Sequence changes in a minibinder against a DUF2604 domain-containing protein

The starting design is a helical minibinder of 87 residues that lies across the strands and adjoining loops of its target, a DUF2604 domain-containing protein from Nitrososphaeria. All structures and binding outcomes described here are computed, not measured.

Target sequence: MSSQSSNQDTRGNTPRFQVIFVIQGREFPVTVNANQAIRGAVQQALHDSGNQGSADGWQLRTEDGHLLDLQQSFESQGITSTVKLFLSKGAGRGG

Starting design: QQQQQQQSEIEEVRFLLDMLYYKLRKSPGSNVSILEQFYELFFQSEGGAALTEEELKKLKKLEKQNKKYKKLFKKLIKKIKKLRKSQ

Modelled complex:
């Protein structure tokens, strides 16, 4: 009796965690998966803060100042659990 | 290349100001008005071109009042001084 082997690629729950984006001194939490691209979460945080436009004019840093690549996933940048990240507007590139 | 390095320093100054503002805003009794003034200078001017010795003295006074964050203040002041030299 063949059982219905699922071809689903989802292998259980991907851990979700909260990234707290600090924008202009205010906190904006976003729940993320470690394997998602950072850019999507940044765009959500910017929207929540009332900033319009794309993430392209912004820079994201860890508390110790390491610049993150928004096109990479959280896990590829070493971010797999709750953390505060700092968004700041980039000089002369925001237009 | 000099303009791109100056832009990178401006971006790092913005980051340090935003972090210090966030941290000091959470601390009771902290006077953050100097950070707000610097924050406006660097966001409005896109280059922070009009910094004076008087403004730096105010920032150093805030550093002395908040020794918990001394390393962050020293890094910020160092980068501001570097920007002043490049102008």
């Amino acid at each position: 009796m063949s059982s219905q082997s699922s071809n689903q690629d989802t292998r259980g729950n991907t851990p979700r965690f909260q990234v707290i984006f600090v924008i202009q001194g205010r906190e904006f939490p976003v729940t993320v998966n470690a394997n998602q691209a950072i850019r999507g979460a940044v765009q959500q945080a910017l929207h929540d803060s009332g900033n319009q436009g794309s993430a392209d004019g912004w820079q994201l840093r860890t508390e110790d100042g390491h610049l993150l690549d928004l096109q990479q996933s959280f896990e590829s940048q070493g971010i797999t659990s709750t953390v505060k990240l700092f968004l700041s507007k980039g000089a002369g590139r925001g237009g | 290349q000099q303009q791109q390095q100056q832009q990178s320093e401006i971006e790092e100054v913005r980051f340090l100001l935003d972090m210090l503002y966030y941290k000091l805003r959470k601390s009771p009794g902290s006077n953050v008005s100097i950070l707000e003034q610097f924050y406006e200078l660097f966001f409005q001017s896109e280059g922070g071109a009009a910094l004076t010795e008087e403004e730096l003295k105010k920032l150093k006074k805030l550093e002395k009042q908040n020794k918990k964050y001394k390393k962050l203040f020293k890094k910020l002041i160092k980068k501001i001084k570097k920007l002043r030299k490049s102008q």

Helix 1 supplies most of the interface. Binder Q7, I10, E11 and R14 meet the target stretch from K89 to A91. Further along, binder F15, M19 and Y22 gather around target F86, binder D18 and Y21 face the loop at target Q24 and G25, and binder K23 pairs with target E63. From helix 2, Y39 and F43 touch target Q24 and K89, respectively. Each variant is made from, and compared with, the best design so far, called the working design.

(1) Swapped into the starting design, Q to I at position 7 and M to L at position 19 boost predicted binding. Binder I7 rests on target A91 as the glutamine does, while L19 keeps the methionine's contact with target F86 and gives up the one with E63. Branched nonpolar side chains may suit the alanine and phenylalanine they face, but the two effects cannot be separated. Both changes enter the working design.

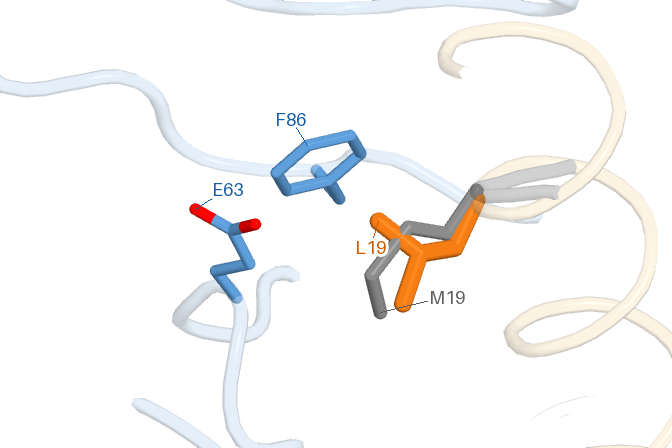
M to L at position 19 near target E63 and F86, with the old side chain gray, the new one orange and target residues blue. Throughout, dashed lines are the polar contacts of just the one model drawn; the text goes by what most predictions agree on, which may be fewer bonds.

(2) The change from E to R at position 11 is classed as reducing predicted affinity. The glutamate hydrogen-bonds to target Q59 and to the backbone of A91. Arginine still lies against target Q59 and G90 but makes neither bond, and both it and binder I7 lose touch with target A91. A long, positive side chain seems a poor substitute for a hydrogen-bond acceptor here.

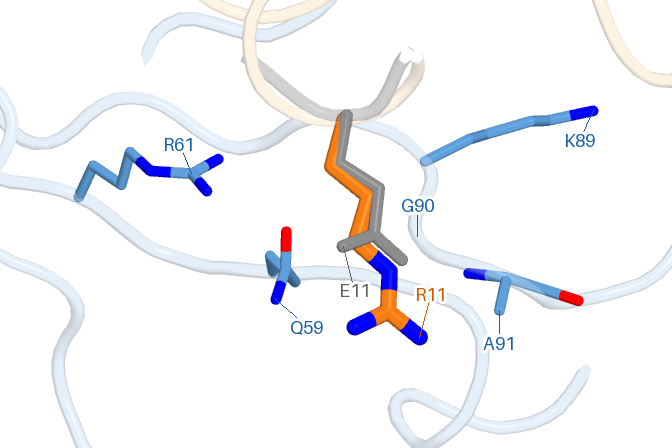
E to R at position 11, with target Q59, G90 and A91.

(3) The variant with I to Y at position 7 and D to Y at position 18 shows poorer predicted binding. Binder Y7 leaves target A91 and finds no lasting partner. Where D18 bonds to the backbone of target Q24 and G25, Y18 bonds to that of V22, Q24 and L87 and presses against Q24 and the strand from F86 to S88. Meanwhile binder E11, R14 and Y21 each lose an interaction, which suggests that the added bulk disturbs the seating of the helix.

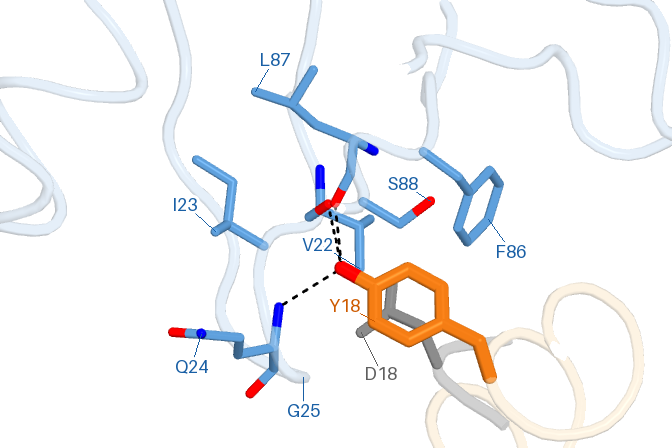
D to Y at position 18, with target V22 to G25 and F86 to S88.

(4) For F to I at position 15 with Y to R at position 22, predicted binding is sharply down. In the working design, F15 covers target R61, G65 and F86, and Y22 lies over target V22, G25, E27, K84 and F86. The variant cannot be placed reliably on the target, so its contacts are unknown. Losing both rings plausibly removes much of the central packing.

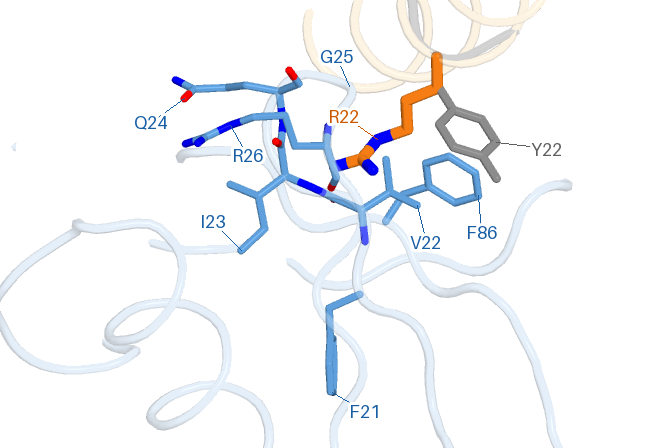
Y to R at position 22, overlaid on the working design's pose, with target V22, G25 and F86.

(5) Introducing Y to W at position 22 and R to K at position 25 does not appreciably alter predicted binding. Tryptophan keeps the packing against target V22, E27, K84 and F86 and the hydrogen bond to E27, losing the G25 contact and the bond to K84. Binder residue 25 only grazes target G25 and R26 in either form, and binder L19 gains contact with target E63. Another aromatic ring appears acceptable at position 22, but neither change is kept.

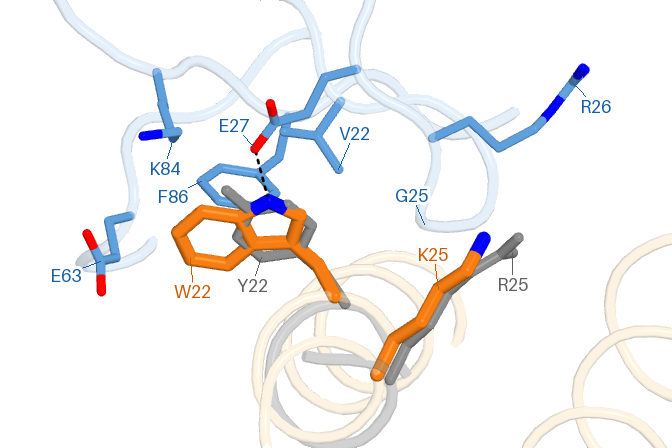
Y to W at position 22 and R to K at position 25, with target V22, R26, E27, K84 and F86.

(6) The pair E to D at position 11 and L to T at position 19 is predicted to be affinity-reducing. Aspartate preserves the hydrogen bonds to target Q59 and A91 but no longer packs against A91, and threonine, like leucine, touches target F86. The smaller side chains may bury less surface, although either change could be responsible.

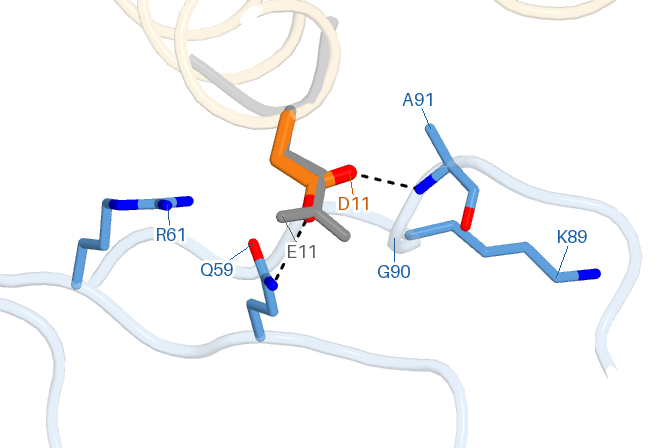
E to D at position 11, with target Q59, G90 and A91.

(7) The variant with F to P at position 15 and D to N at position 18 shows far poorer predicted binding. No dependable arrangement of the complex emerges. Proline removes the ring that lies on target R61 and F86 and lacks the backbone NH needed within a helix. It is therefore the likelier cause, though this pairing cannot reveal the effect of asparagine.

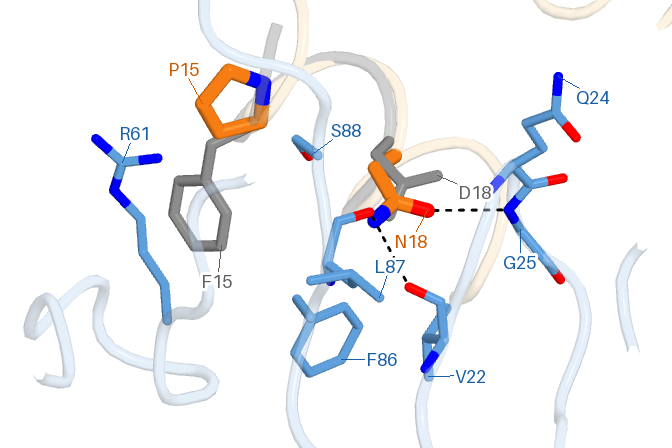
F to P at position 15 and D to N at position 18, with target Q24, G25, R61 and F86.

(8) For I to L at position 10, predicted binding is essentially flat. Both isomers rest on target A91, which seems to accept either shape. New contacts between binder R14 and target K89, and between binder F43 and target W58, bring no clear benefit, and I10 stays.

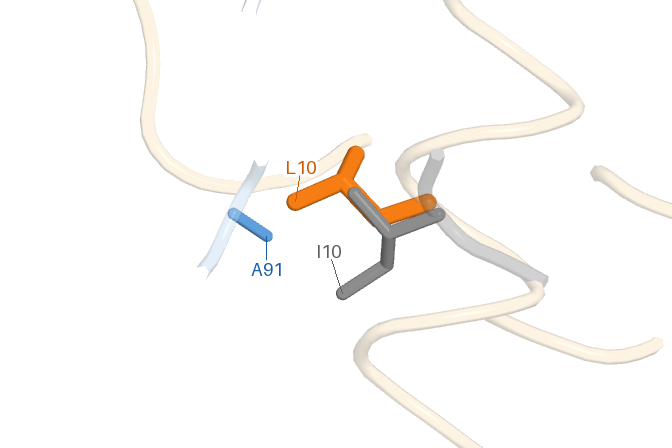
I to L at position 10, beside target A91.

(9) Placed in the working design, E to M at position 11 and D to S at position 18 impair predicted binding. Methionine lies against target Q59, G90 and A91 but lacks the glutamate's hydrogen bonds. Serine loses the aspartate's bonds to the backbone of target Q24 and G25 and only brushes L87. Packing alone apparently does not make up for these combined polar losses.

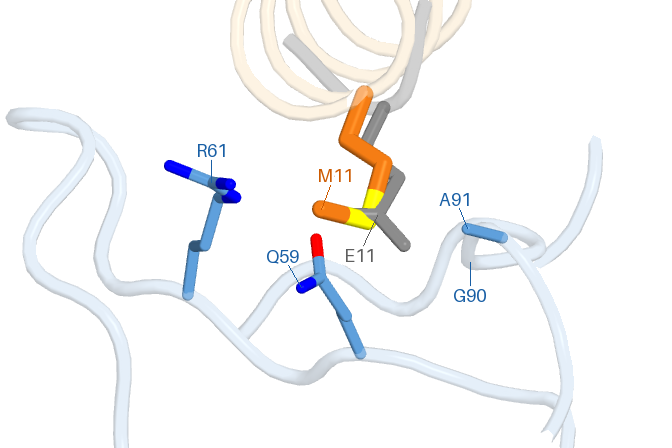
E to M at position 11, with target Q59, G90 and A91.

(10) The change from Y to L at position 21 is classed as enhancing predicted affinity. Tyrosine touches target Q24 and G25, whereas leucine touches only Q24. Around it, binder D18 gains packing with target V22, binder L19 reaches target E63, and binder R25 bonds to the backbone of target Q24. Binder K26 also no longer sits near the like charge of target K84. The smaller side chain may let the helix settle more favorably, and L21 joins the working design.

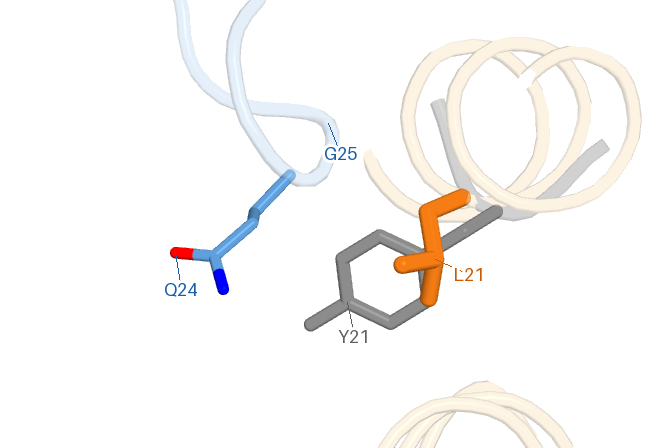
Y to L at position 21, beside target Q24 and G25.

(11) The variant with F to H at position 15 shows poorer predicted binding. Histidine retains the contacts with target R61, G65 and F86 and even adds a hydrogen bond to the backbone of E63, so the contacts do not explain the decline. One possibility is the cost of burying a more polar ring.

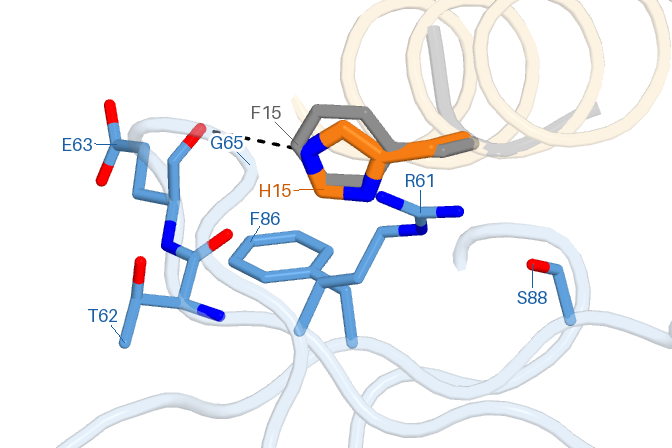
F to H at position 15, with target R61, E63, G65 and F86.

(12) For R to E at position 14 with L to I at position 21, predicted binding is steeply down. The arginine's hydrogen bonds to the backbone of target K89 and G90 give way to a salt bridge with target R93, and binder residue 21 shifts from target Q24 to G25. A carboxylate cannot donate hydrogen bonds to backbone carbonyls, which may account for part of the loss.

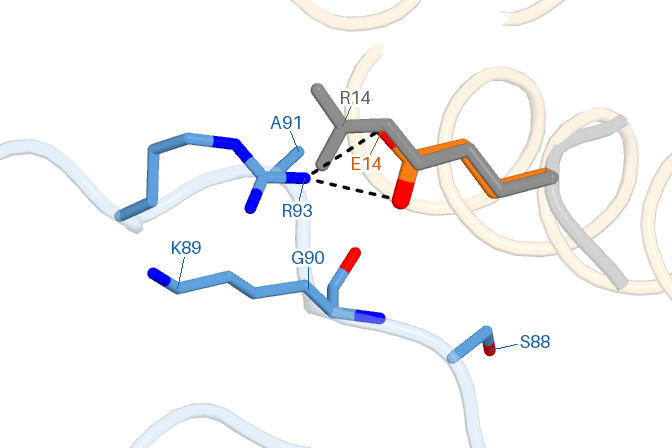
R to E at position 14, with target K89, G90 and R93.

(13) Together, R to N at position 14 and L to P at position 19 severely impair predicted binding. The binder's position becomes too uncertain to assign contacts. Asparagine may be too short to reach the backbone of target K89 and G90, and proline probably distorts helix 1 where leucine meets target E63 and F86.

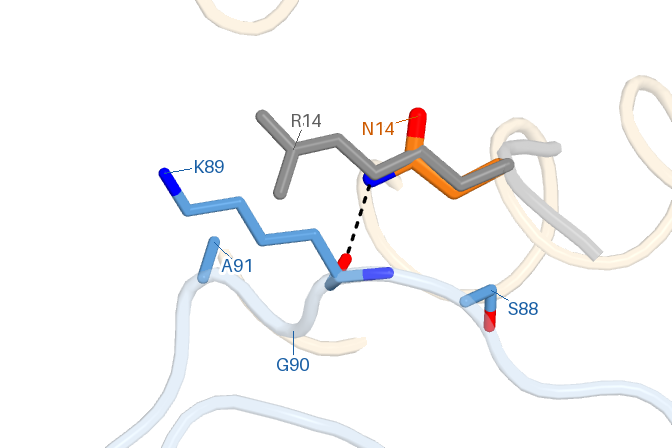
R to N at position 14, with target S88 to A91.

(14) On its own, L to I at position 21 is predicted to be affinity-reducing. Leucine sits against target Q24, while isoleucine merely skims Q24 and G25. Binder R25 gains a bond to the backbone of target G25, but binder D18 loses its packing with target V22. Branching next to the backbone seems to fit this loop less well. The decline is smaller than in variant 12, implying that the glutamate at position 14 adds harm there.

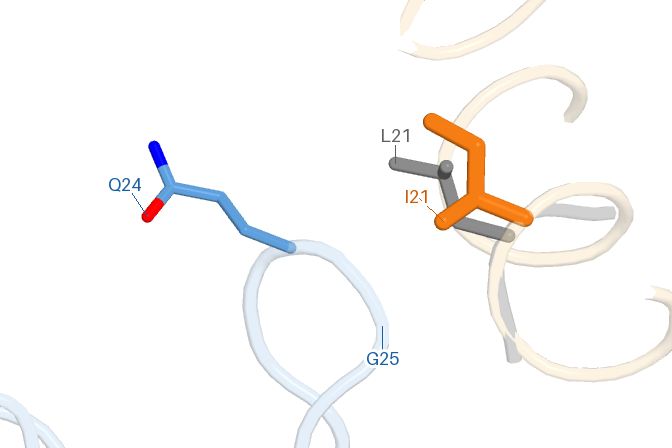
L to I at position 21, beside target Q24 and G25.

(15) The variant with F to D at position 15 shows much poorer predicted binding, and its placement on the target is unreliable. Although aspartate could in principle pair with target R61, the surface formed by R61, G65 and F86 appears to need a broad nonpolar partner. This reading also fits the milder loss with histidine, which keeps a ring.

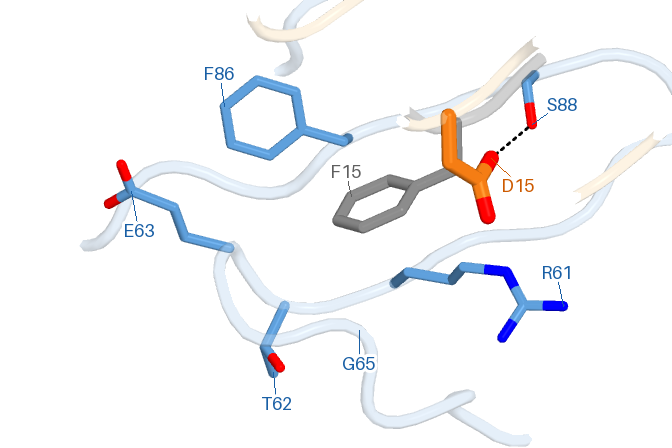
F to D at position 15, with target R61, E63, G65 and F86.

(16) For Y to F at position 22, predicted binding is about level. Phenylalanine covers the same target residues, V22, G25, E27, K84 and F86, without the hydrogen bonds to E27 and K84. The hydroxyl thus seems to contribute little on balance. The working design retains Y22.

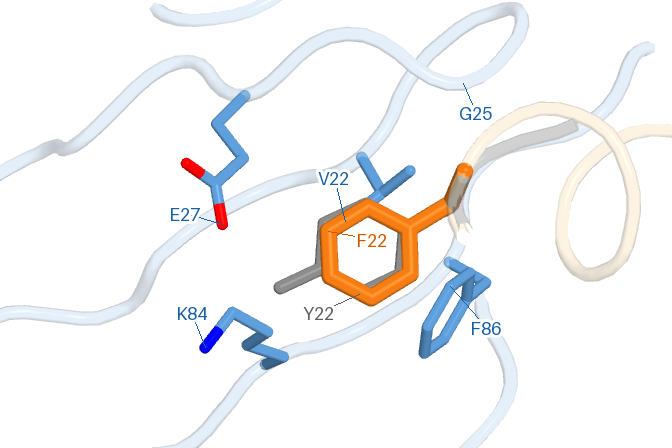
Y to F at position 22, with target V22, G25, E27, K84 and F86.

(17) Swapped into the working design, Y to G at position 22 greatly impairs predicted binding. Only a glancing contact with target G25 survives at this position, and new packing between binder D18 and target Q24 does not compensate. Since phenylalanine and tryptophan are tolerated, the missing ring is the probable cause, though glycine may also loosen the helix.

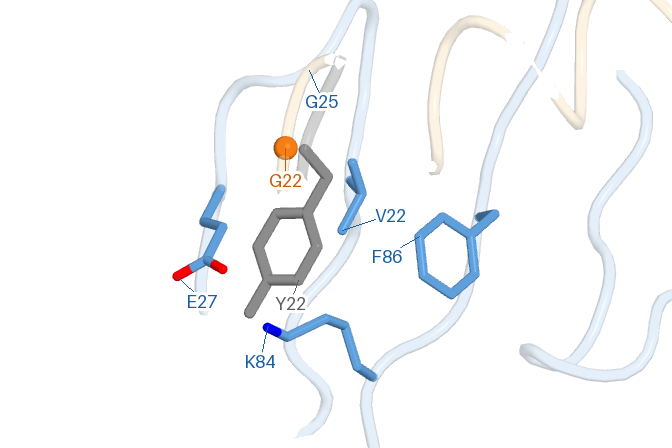
Y to G at position 22, with target V22, G25, E27, K84 and F86.

(18) The pair D to N at position 18 and F to M at position 43 is classed as enhancing predicted affinity. Asparagine keeps the bonds to the backbone of target Q24 and G25, adds others to that of V22 and L87, and packs against I23 as well as V22. On helix 2, methionine takes over the phenylalanine's contact with target K89. An amide both donates and accepts hydrogen bonds, which plausibly suits exposed backbone, but neither change is tested alone. Both are carried forward.

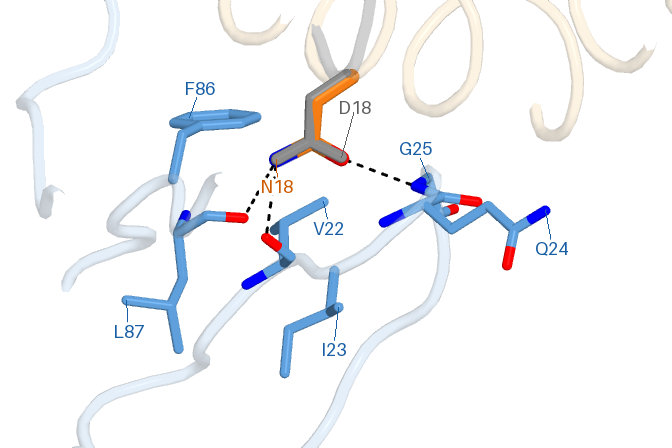
D to N at position 18, with target V22 to G25 and L87.

(19) The variant with R to L at position 14 and F to L at position 42 shows poorer predicted binding. Binder L14 cannot reproduce the bonds to the backbone of target K89 and G90, and it scarcely reaches S88 and K89. Position 42, on helix 2, has no persistent target contact in either form. The lost arginine is the likelier explanation, although an effect on the binder's own fold is possible.

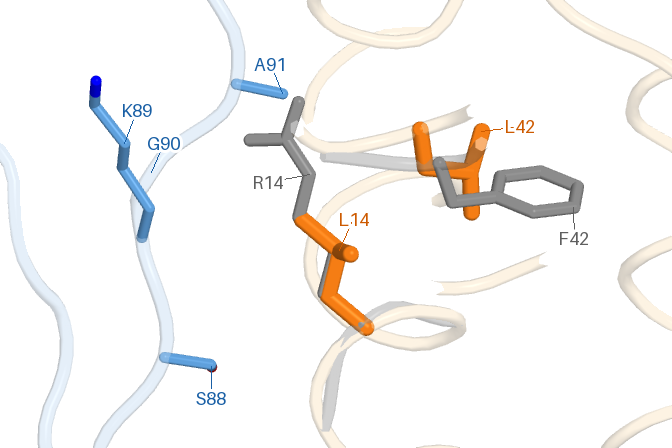
R to L at position 14 and F to L at position 42, with target S88 to A91.

The best design overall is variant 18, which differs from the start by I7, N18, L19, L21 and M43. It is predicted to bind far better than the starting design, and its interface is modelled with confidence.

Final design: QQQQQQISEIEEVRFLLNLLLYKLRKSPGSNVSILEQFYELFMQSEGGAALTEEELKKLKKLEKQNKKYKKLFKKLIKKIKKLRKSQ

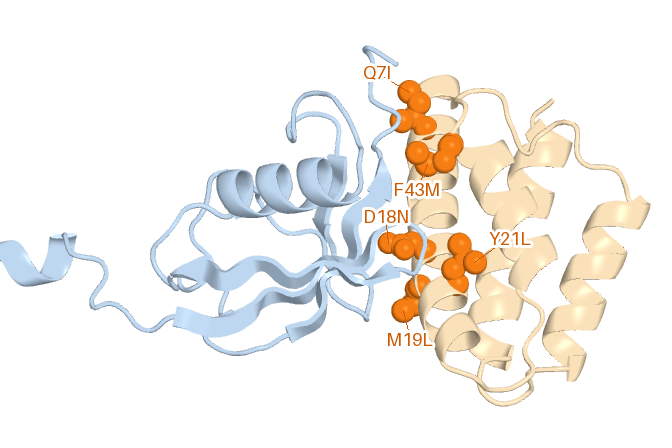
The final complex, with the target pale blue, the binder pale orange and the side chains that differ from the start as orange spheres.

Against this target, the predictions favor an unbroken helix that sets aromatic rings beside target F86. Phenylalanine is the best of the residues tried at binder position 15, while tyrosine, phenylalanine or tryptophan serves at position 22. They also favor polar side chains that bond to the target backbone: glutamate at 11 for target A91, with a further bond to Q59, arginine at 14 for target K89 and G90, and probably asparagine at 18 for target V22, Q24, G25 and L87. Leucine is preferred to tyrosine and isoleucine at binder position 21, and either isoleucine or leucine suits position 10. Support for the nonpolar I7, L19 and M43 comes only from paired changes.

The predictions disfavor polar or charged residues at binder position 15, removal of the ring at 22, and loss of the hydrogen bonds at 11 or 14. On the evidence of paired changes, they also argue against proline in helix 1 and against tyrosine or serine at 18. An added hydrogen bond or salt bridge does not by itself signal better predicted binding.